# Designing a minibinder for a cold-shock protein

The target is an Actinomycetes protein of the cold-shock DNA-binding family.

Target sequence: MGRAAQTGAMANGTVKFFDAERGWGAVSSPELPHGRDAWVHFSMIEMDGFRSLEAGDRVEFGFEEGPQDGYSFRVTRLRRL

Starting binder: MKSYKEIEKDEKKLVEILKEIKKDPQKMKELVELAKKVPSVDPEDIKTKEDVLTDEKASEKKQLAALKQFIFLLQ

Computed backbone of the complex, before any changes:
Amino acid sequence: MGRAAQTGAMANGTVKFFDAERGWGAVSSPELPHGRDAWVHFSMIEMDGFRSLEAGDRVEFGFEEGPQDGYSFRVTRLRRL
Amino acid sequence: MKSYKEIEKDEKKLVEILKEIKKDPQKMKELVELAKKVPSVDPEDIKTKEDVLTDEKASEKKQLAALKQFIFLLQ
């Protein structure tokens, strides 16, 4: 059995996209299984002001396994680097 | 951590709140006063959402997103 990502562990990644009108998007990271991304909702973004991201933003995030909108992983908390 | 599921499950109710805000500017003032009473809420965060909610040029989708973020402040 390979090493699994720890729930709540912080990973480094990059925002793949974020739809500010819908309030969610996806992040990619080498710490996620190949070809999979983590789903992120605006409520998980730790920032002041309007919570949003842009594609290409570098981020630090926690994540957990679980289904959401066709994703197998969900961000639990995230901040921009 | 606040639940994103509660924010997203009641979008029909959020649309109705947005309509009320657009019909009655006093409703927006009442919501702002409620947010100011939450000790952890930064007044600048309130203003940012209020500006989008009252912007005549903002799309309904953008205003709905701002309302979701405003409601998140109250939780």
């Amino acid at each position: 059995m390979g090493r699994a990502a720890q729930t709540g562990a912080m990973a480094n990644g990059t925002v793949k996209f974020f739809d500010a009108e819908r309030g969610w998007g996806a992040v990619s990271s080498p710490e996620l299984p190949h070809g999979r991304d983590a789903w992120v909702h605006f409520s998980m973004i730790e920032m002041d002001g309007f919570r949003s991201l842009e594609a290409g933003d570098r981020v630090e995030f926690g994540f957990e396994e679980g289904p959401q909108d066709g994703y197998s992983f969900r961000v639990t908390r995230l901040r921009r680097l | 951590m606040k639940s994103y599921k509660e924010i997203e499950k009641d979008e029909k109710k959020l649309v109705e709140i947005l309509k009320e805000i657009k019909k009655d500017p006093q409703k927006m003032k009442e919501l702002v006063e409620l947010a100011k009473k939450v000790p952890s809420v930064d007044p600048e965060d309130i203003k940012t959402k209020e500006d989008v909610l009252t912007d005549e040029k903002a799309s309904e989708k953008k205003q709905l997103a701002a309302l979701k973020q405003f409601i998140f402040l109250l939780q």

All structures, and the effects of every sequence change, are computer predictions rather than measurements.

## The binder's N-terminal region and helix 4

What does M1F/K2P/K49N do to the starting binder?

Result: Computed binding goes up, and this design becomes the reference, the best so far, on which further changes are made and judged. Neither Phe1 nor Pro2 keeps a steady contact, and Asn49 drops lysine's hydrogen bond to the target's Gly49 backbone. The binder shifts, however, and its Asp45 gains a salt bridge to target Arg51, which may explain the gain.

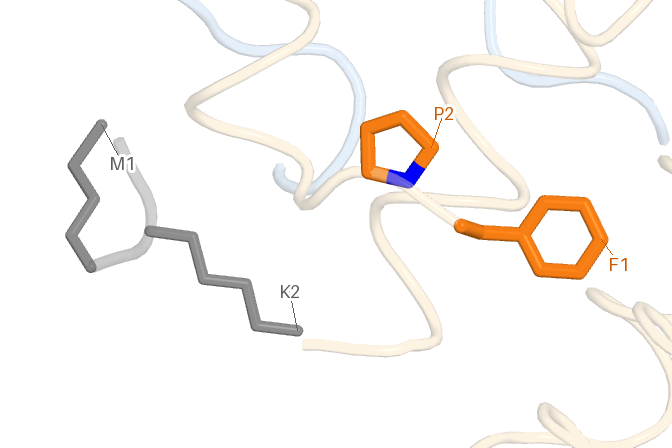
M1F and K2P, with the old binder laid onto the new pose; old side chains are gray, new ones orange and target residues blue, though none is close enough to draw here. In every panel, a dashed line is a polar contact in that particular model; only those that persist from model to model count as bonds in the text.

How does D45W/A66I fare, in helices 4 and 5?

Result: Predicted affinity is far lower, and the binder has no reliable placement. Tryptophan cannot keep the salt bridge to target Arg51, and isoleucine may be too bulky where Ala66 rests on target Phe50.

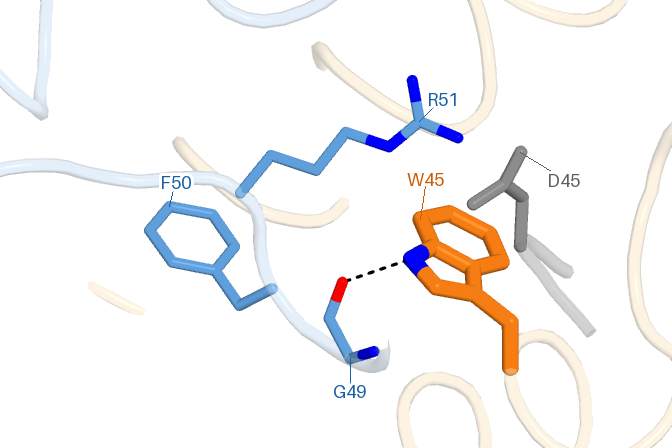
D45W beside target Gly49, Phe50 and Arg51.

What follows from Y4P/E11F, in helices 1 and 2?

Result: The modelled interface deteriorates sharply, leaving the pose uncertain. The binder's Tyr4 hydrogen-bonds to target His41 and lies against Phe42. Proline lacks that hydroxyl and aromatic ring and may distort the helix, though replacing Glu11, which only grazes target Glu21, could also contribute.

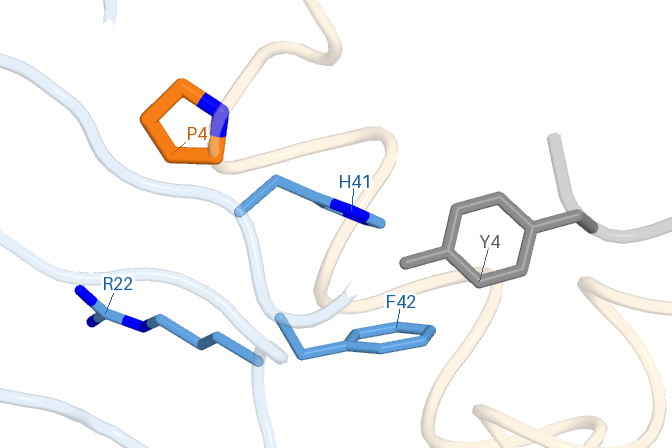
Y4P laid onto the earlier pose, with target Arg22, His41 and Phe42.

## Helix 5 and its neighbours

What happens with K68E/Q69N/F72I, all in helix 5?

Result: Computed binding goes down steeply, and no trustworthy pose emerges. In the reference, Lys68 hydrogen-bonds to the target backbone at Glu21 and Arg22. Binder Gln69 lies on target Phe42 and Phe50 while bonding to the Arg51 backbone, and binder Phe72 covers target His41, Phe42 and Ser43. A reversed charge, a shorter amide and a lost ring could each do harm.

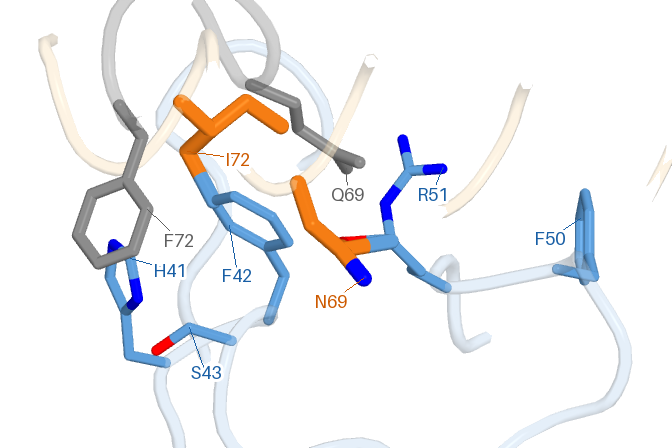
F72I and Q69N among target His41, Phe42, Ser43, Phe50 and Arg51.

And K61L/A65T, earlier in that helix?

Result: This step is predicted to destabilize the complex greatly, with no dependable pose. Leucine removes the positive charge that Lys61 holds against target Glu21. Threonine, branched and less suited to helices, may crowd the spot where Ala65 meets target Ala20 and Phe50.

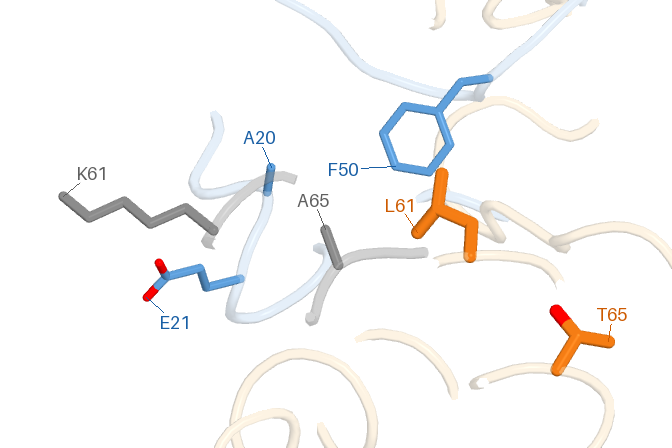
A65T and K61L laid onto the earlier pose, with target Ala20, Glu21 and Phe50.

What is the effect of T48V/K68N, in helices 4 and 5?

Result: Predicted affinity is higher, making this the new reference. Val48 keeps threonine's contacts with target Gly49 and Phe50, and a methyl in place of a hydroxyl plausibly suits that nonpolar patch. Asn68 retains the hydrogen bond to the target's Arg22 backbone, while binder Glu11 gains a salt bridge to that arginine. Neither change can be credited alone.

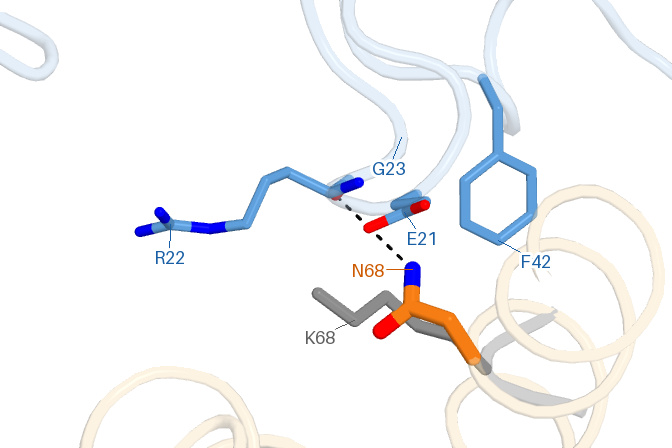
K68N near target Glu21, Arg22, Gly23 and Phe42.

How does helix 5 take Q69E/F72L?

Result: The modelled interface deteriorates badly, and the binder cannot be placed with confidence. Charged glutamate cannot donate a hydrogen bond to the target's Arg51 backbone as glutamine can. Leucine stays hydrophobic but may cover target His41, Phe42 and Ser43 less well than a flat ring.

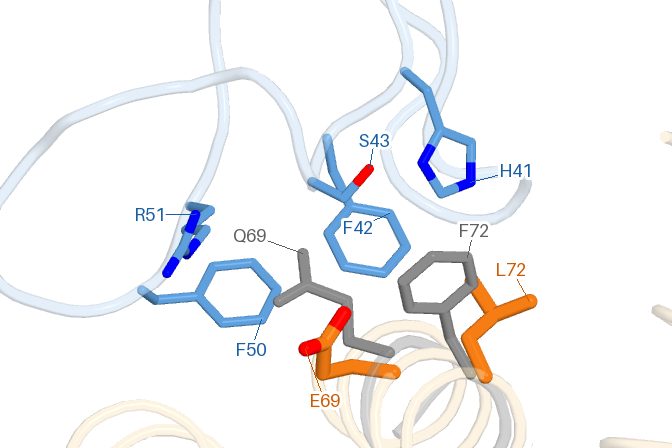
Q69E and F72L laid onto the earlier pose, with target His41, Phe42, Ser43, Phe50 and Arg51.

What comes of E11I/V48Y, in helices 2 and 4?

Result: Predicted affinity is much lower. Ile11 still touches target Arg22 but forms no salt bridge, and Tyr48 keeps target Gly49 but loses Phe50. The large ring may fit poorly where valine sits, and a new contact between binder Ala66 and target Phe50 does not compensate.

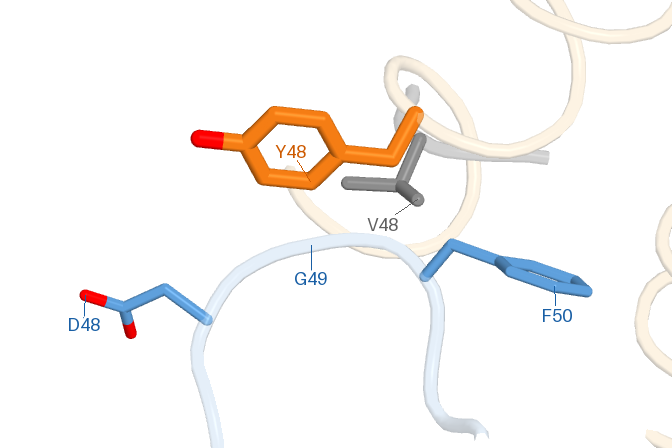
V48Y beside target Asp48, Gly49 and Phe50.

What about E11F/Q69Y, in helices 2 and 5?

Result: Computed binding goes far down, with the pose unresolved. Phe11 gives up the salt bridge to target Arg22. Tyr69 probably cannot reproduce glutamine's fit against target Phe42 and Phe50 together with its backbone hydrogen bond.

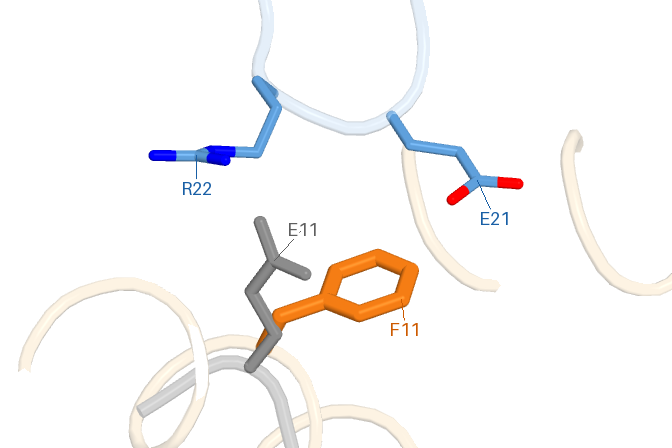
E11F laid onto the earlier pose, with target Glu21 and Arg22.

How does A65W/F72V affect helix 5's interface?

Result: The pair is predicted to destabilize the complex severely, and no convincing arrangement remains. Tryptophan likely overfills alanine's space against target Ala20 and Phe50, while valine offers target His41 and Phe42 much less surface than Phe72 does.

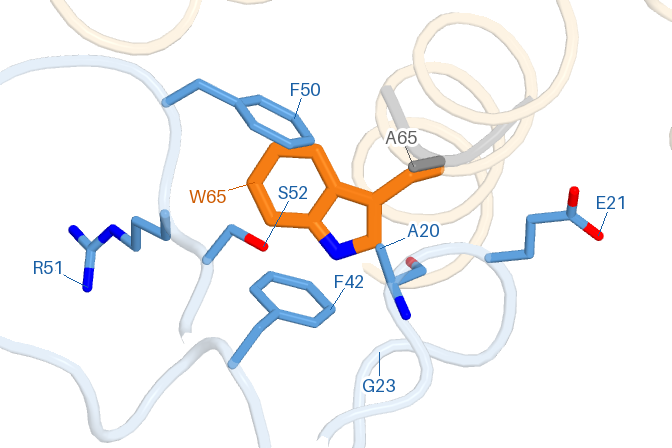
A65W laid onto the earlier pose, with target residues including Ala20, Phe42 and Phe50.

Where does D45G/K62L lead, in helices 4 and 5?

Result: Predicted affinity is far lower, and the binder's position is in doubt. Glycine removes the salt bridge to target Arg51 and may loosen helix 4. Lys62 only brushes target Phe50, so losing Asp45 seems the likelier cause, although no step isolates it.

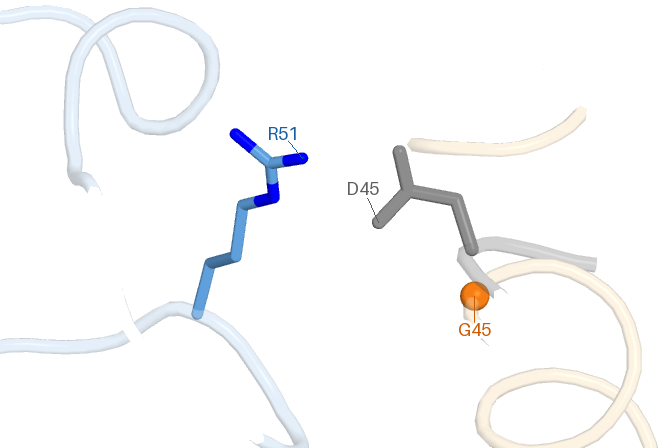
D45G laid onto the earlier pose, with target Arg51.

## Helices 1 and 2 and the target's Arg22 region

What does E8D/E11L do in these two helices?

Result: The modelled interface improves, and both changes enter the reference. Where Glu8 hardly reaches target Arg22, the shorter Asp8 hydrogen-bonds to it through its own backbone and also bonds to target Trp24, despite the like charge of target Asp69 nearby. Leu11 trades the salt bridge for packing along target Glu21 and Arg22. Binder Tyr4 now rests on target Trp39 and His41, with its hydrogen bond moved to Asp69. This network may outweigh the lost charge pair.

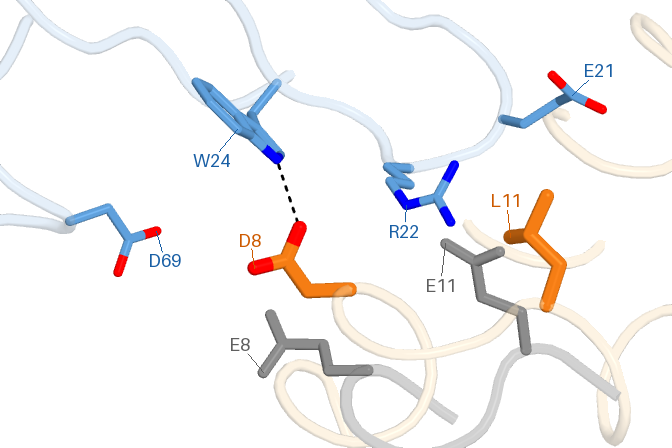
E8D and E11L with target Glu21, Arg22, Trp24 and Asp69.

How does Y4A/D42K compare, in helix 1 and a loop?

Result: Computed binding goes down. Ala4 touches target Trp24, and binder Phe1 takes over tyrosine's contacts with target Trp39 and His41, but binder Asp8 loses its hydrogen bonds. Lys42 also puts a positive charge near target Arg51, where Asp42 has no steady contact, so repulsion may add to the cost.

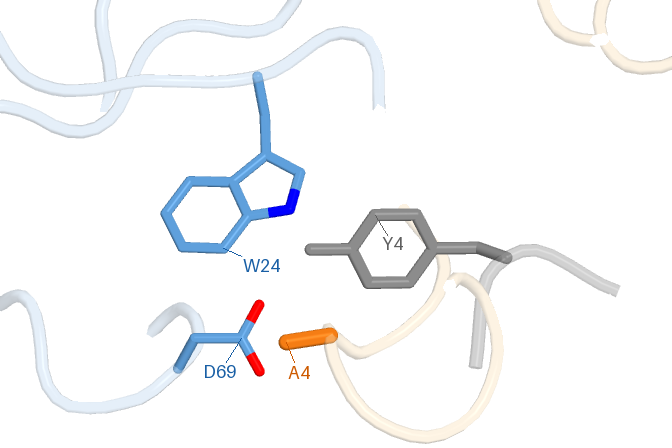
Y4A with target Trp24 and Asp69, the old binder laid onto the new pose.

What happens with L14A/V52I, in helices 2 and 4?

Result: The modelled interface deteriorates greatly. Local contacts explain little: Ala14 loses only a faint touch on target Glu21, and Ile52 meets target Phe50 as valine does. The binder shifts, though, and its Tyr4 leaves target Trp39, His41 and Asp69, which may matter more.

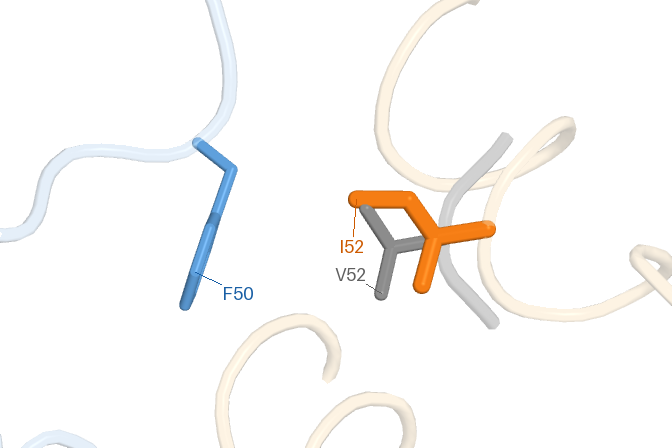
V52I next to target Phe50.

And L11Y/E44K, in the same two helices?

Result: Predicted affinity is much lower. Tyr11 keeps leucine's contacts with target Glu21 and Arg22, and position 44 has no lasting contact either way. The damage may be indirect, since binder Tyr4 again loses its partners as Phe1 settles on target Trp39, Met44 and Arg74.

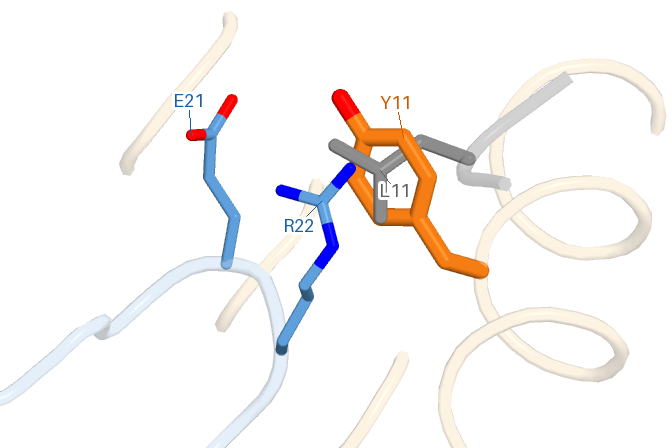
L11Y beside target Glu21 and Arg22.

What does the combination Y4A/L11Y give?

Result: It is predicted to destabilize the complex. Tyr11 adds a hydrogen bond to target Glu21, and Ala4 contacts target Trp24 and Asp69, yet binder Asp8 loses its bonds to target Arg22 and Trp24. Both Y4A variants share that loss, suggesting that Tyr4 helps position helix 1.

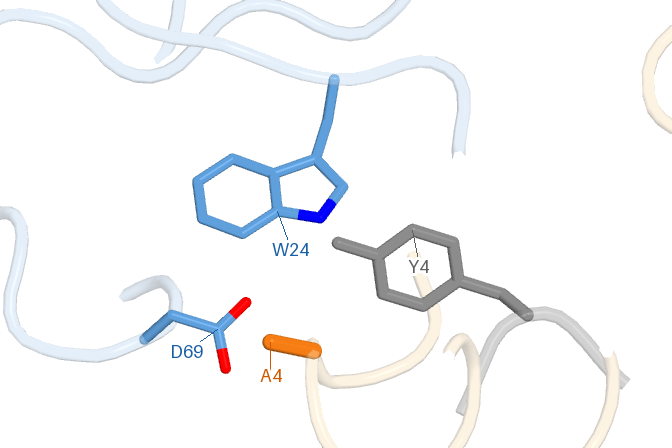
Y4A near target Trp24 and Asp69, with the old binder laid onto the new pose.

## The whole interface

The best design carries M1F/K2P/E8D/E11L/T48V/K49N/K68N. Its predicted affinity is far higher than the starting binder's, and its interface is modelled with confidence.

Final sequence: FPSYKEIDKDLKKLVEILKEIKKDPQKMKELVELAKKVPSVDPEDIKVNEDVLTDEKASEKKQLAALNQFIFLLQ

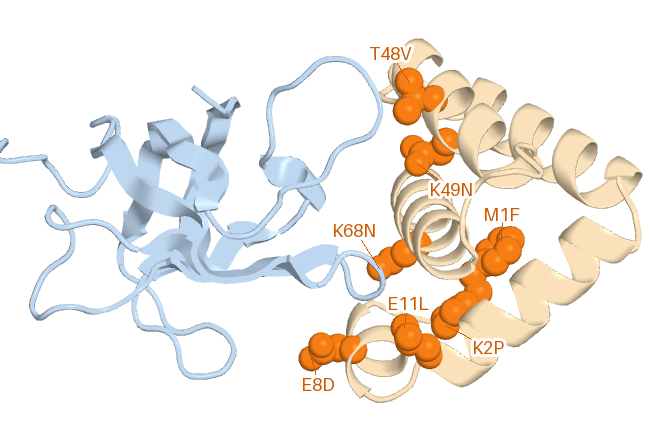
The final complex, with the target pale blue, the binder pale orange and side chains that differ from the start as orange spheres.

Because every step combines changes, preferences at single positions are inferences. The predictions favor a binder that covers the target's Phe42 and Phe50 with closely fitting side chains: alanines at 65 and 66, valines at 48 and 52, an aromatic ring at 72, and a glutamine at 69 that also reaches the target backbone.

Around this core, they favor Asp45 paired with target Arg51, Asn68 bonding to the target backbone at Glu21 and Arg22, and Leu11 lying along those same residues. In helix 1, they favor Asp8 bonded to target Arg22 and Trp24, with Tyr4 against target Trp39 and His41.

They argue against adding bulk near target Phe50, removing the acid at 45, replacing Gln69 or Phe72 even with similar residues, and making changes that remove or dislodge Tyr4.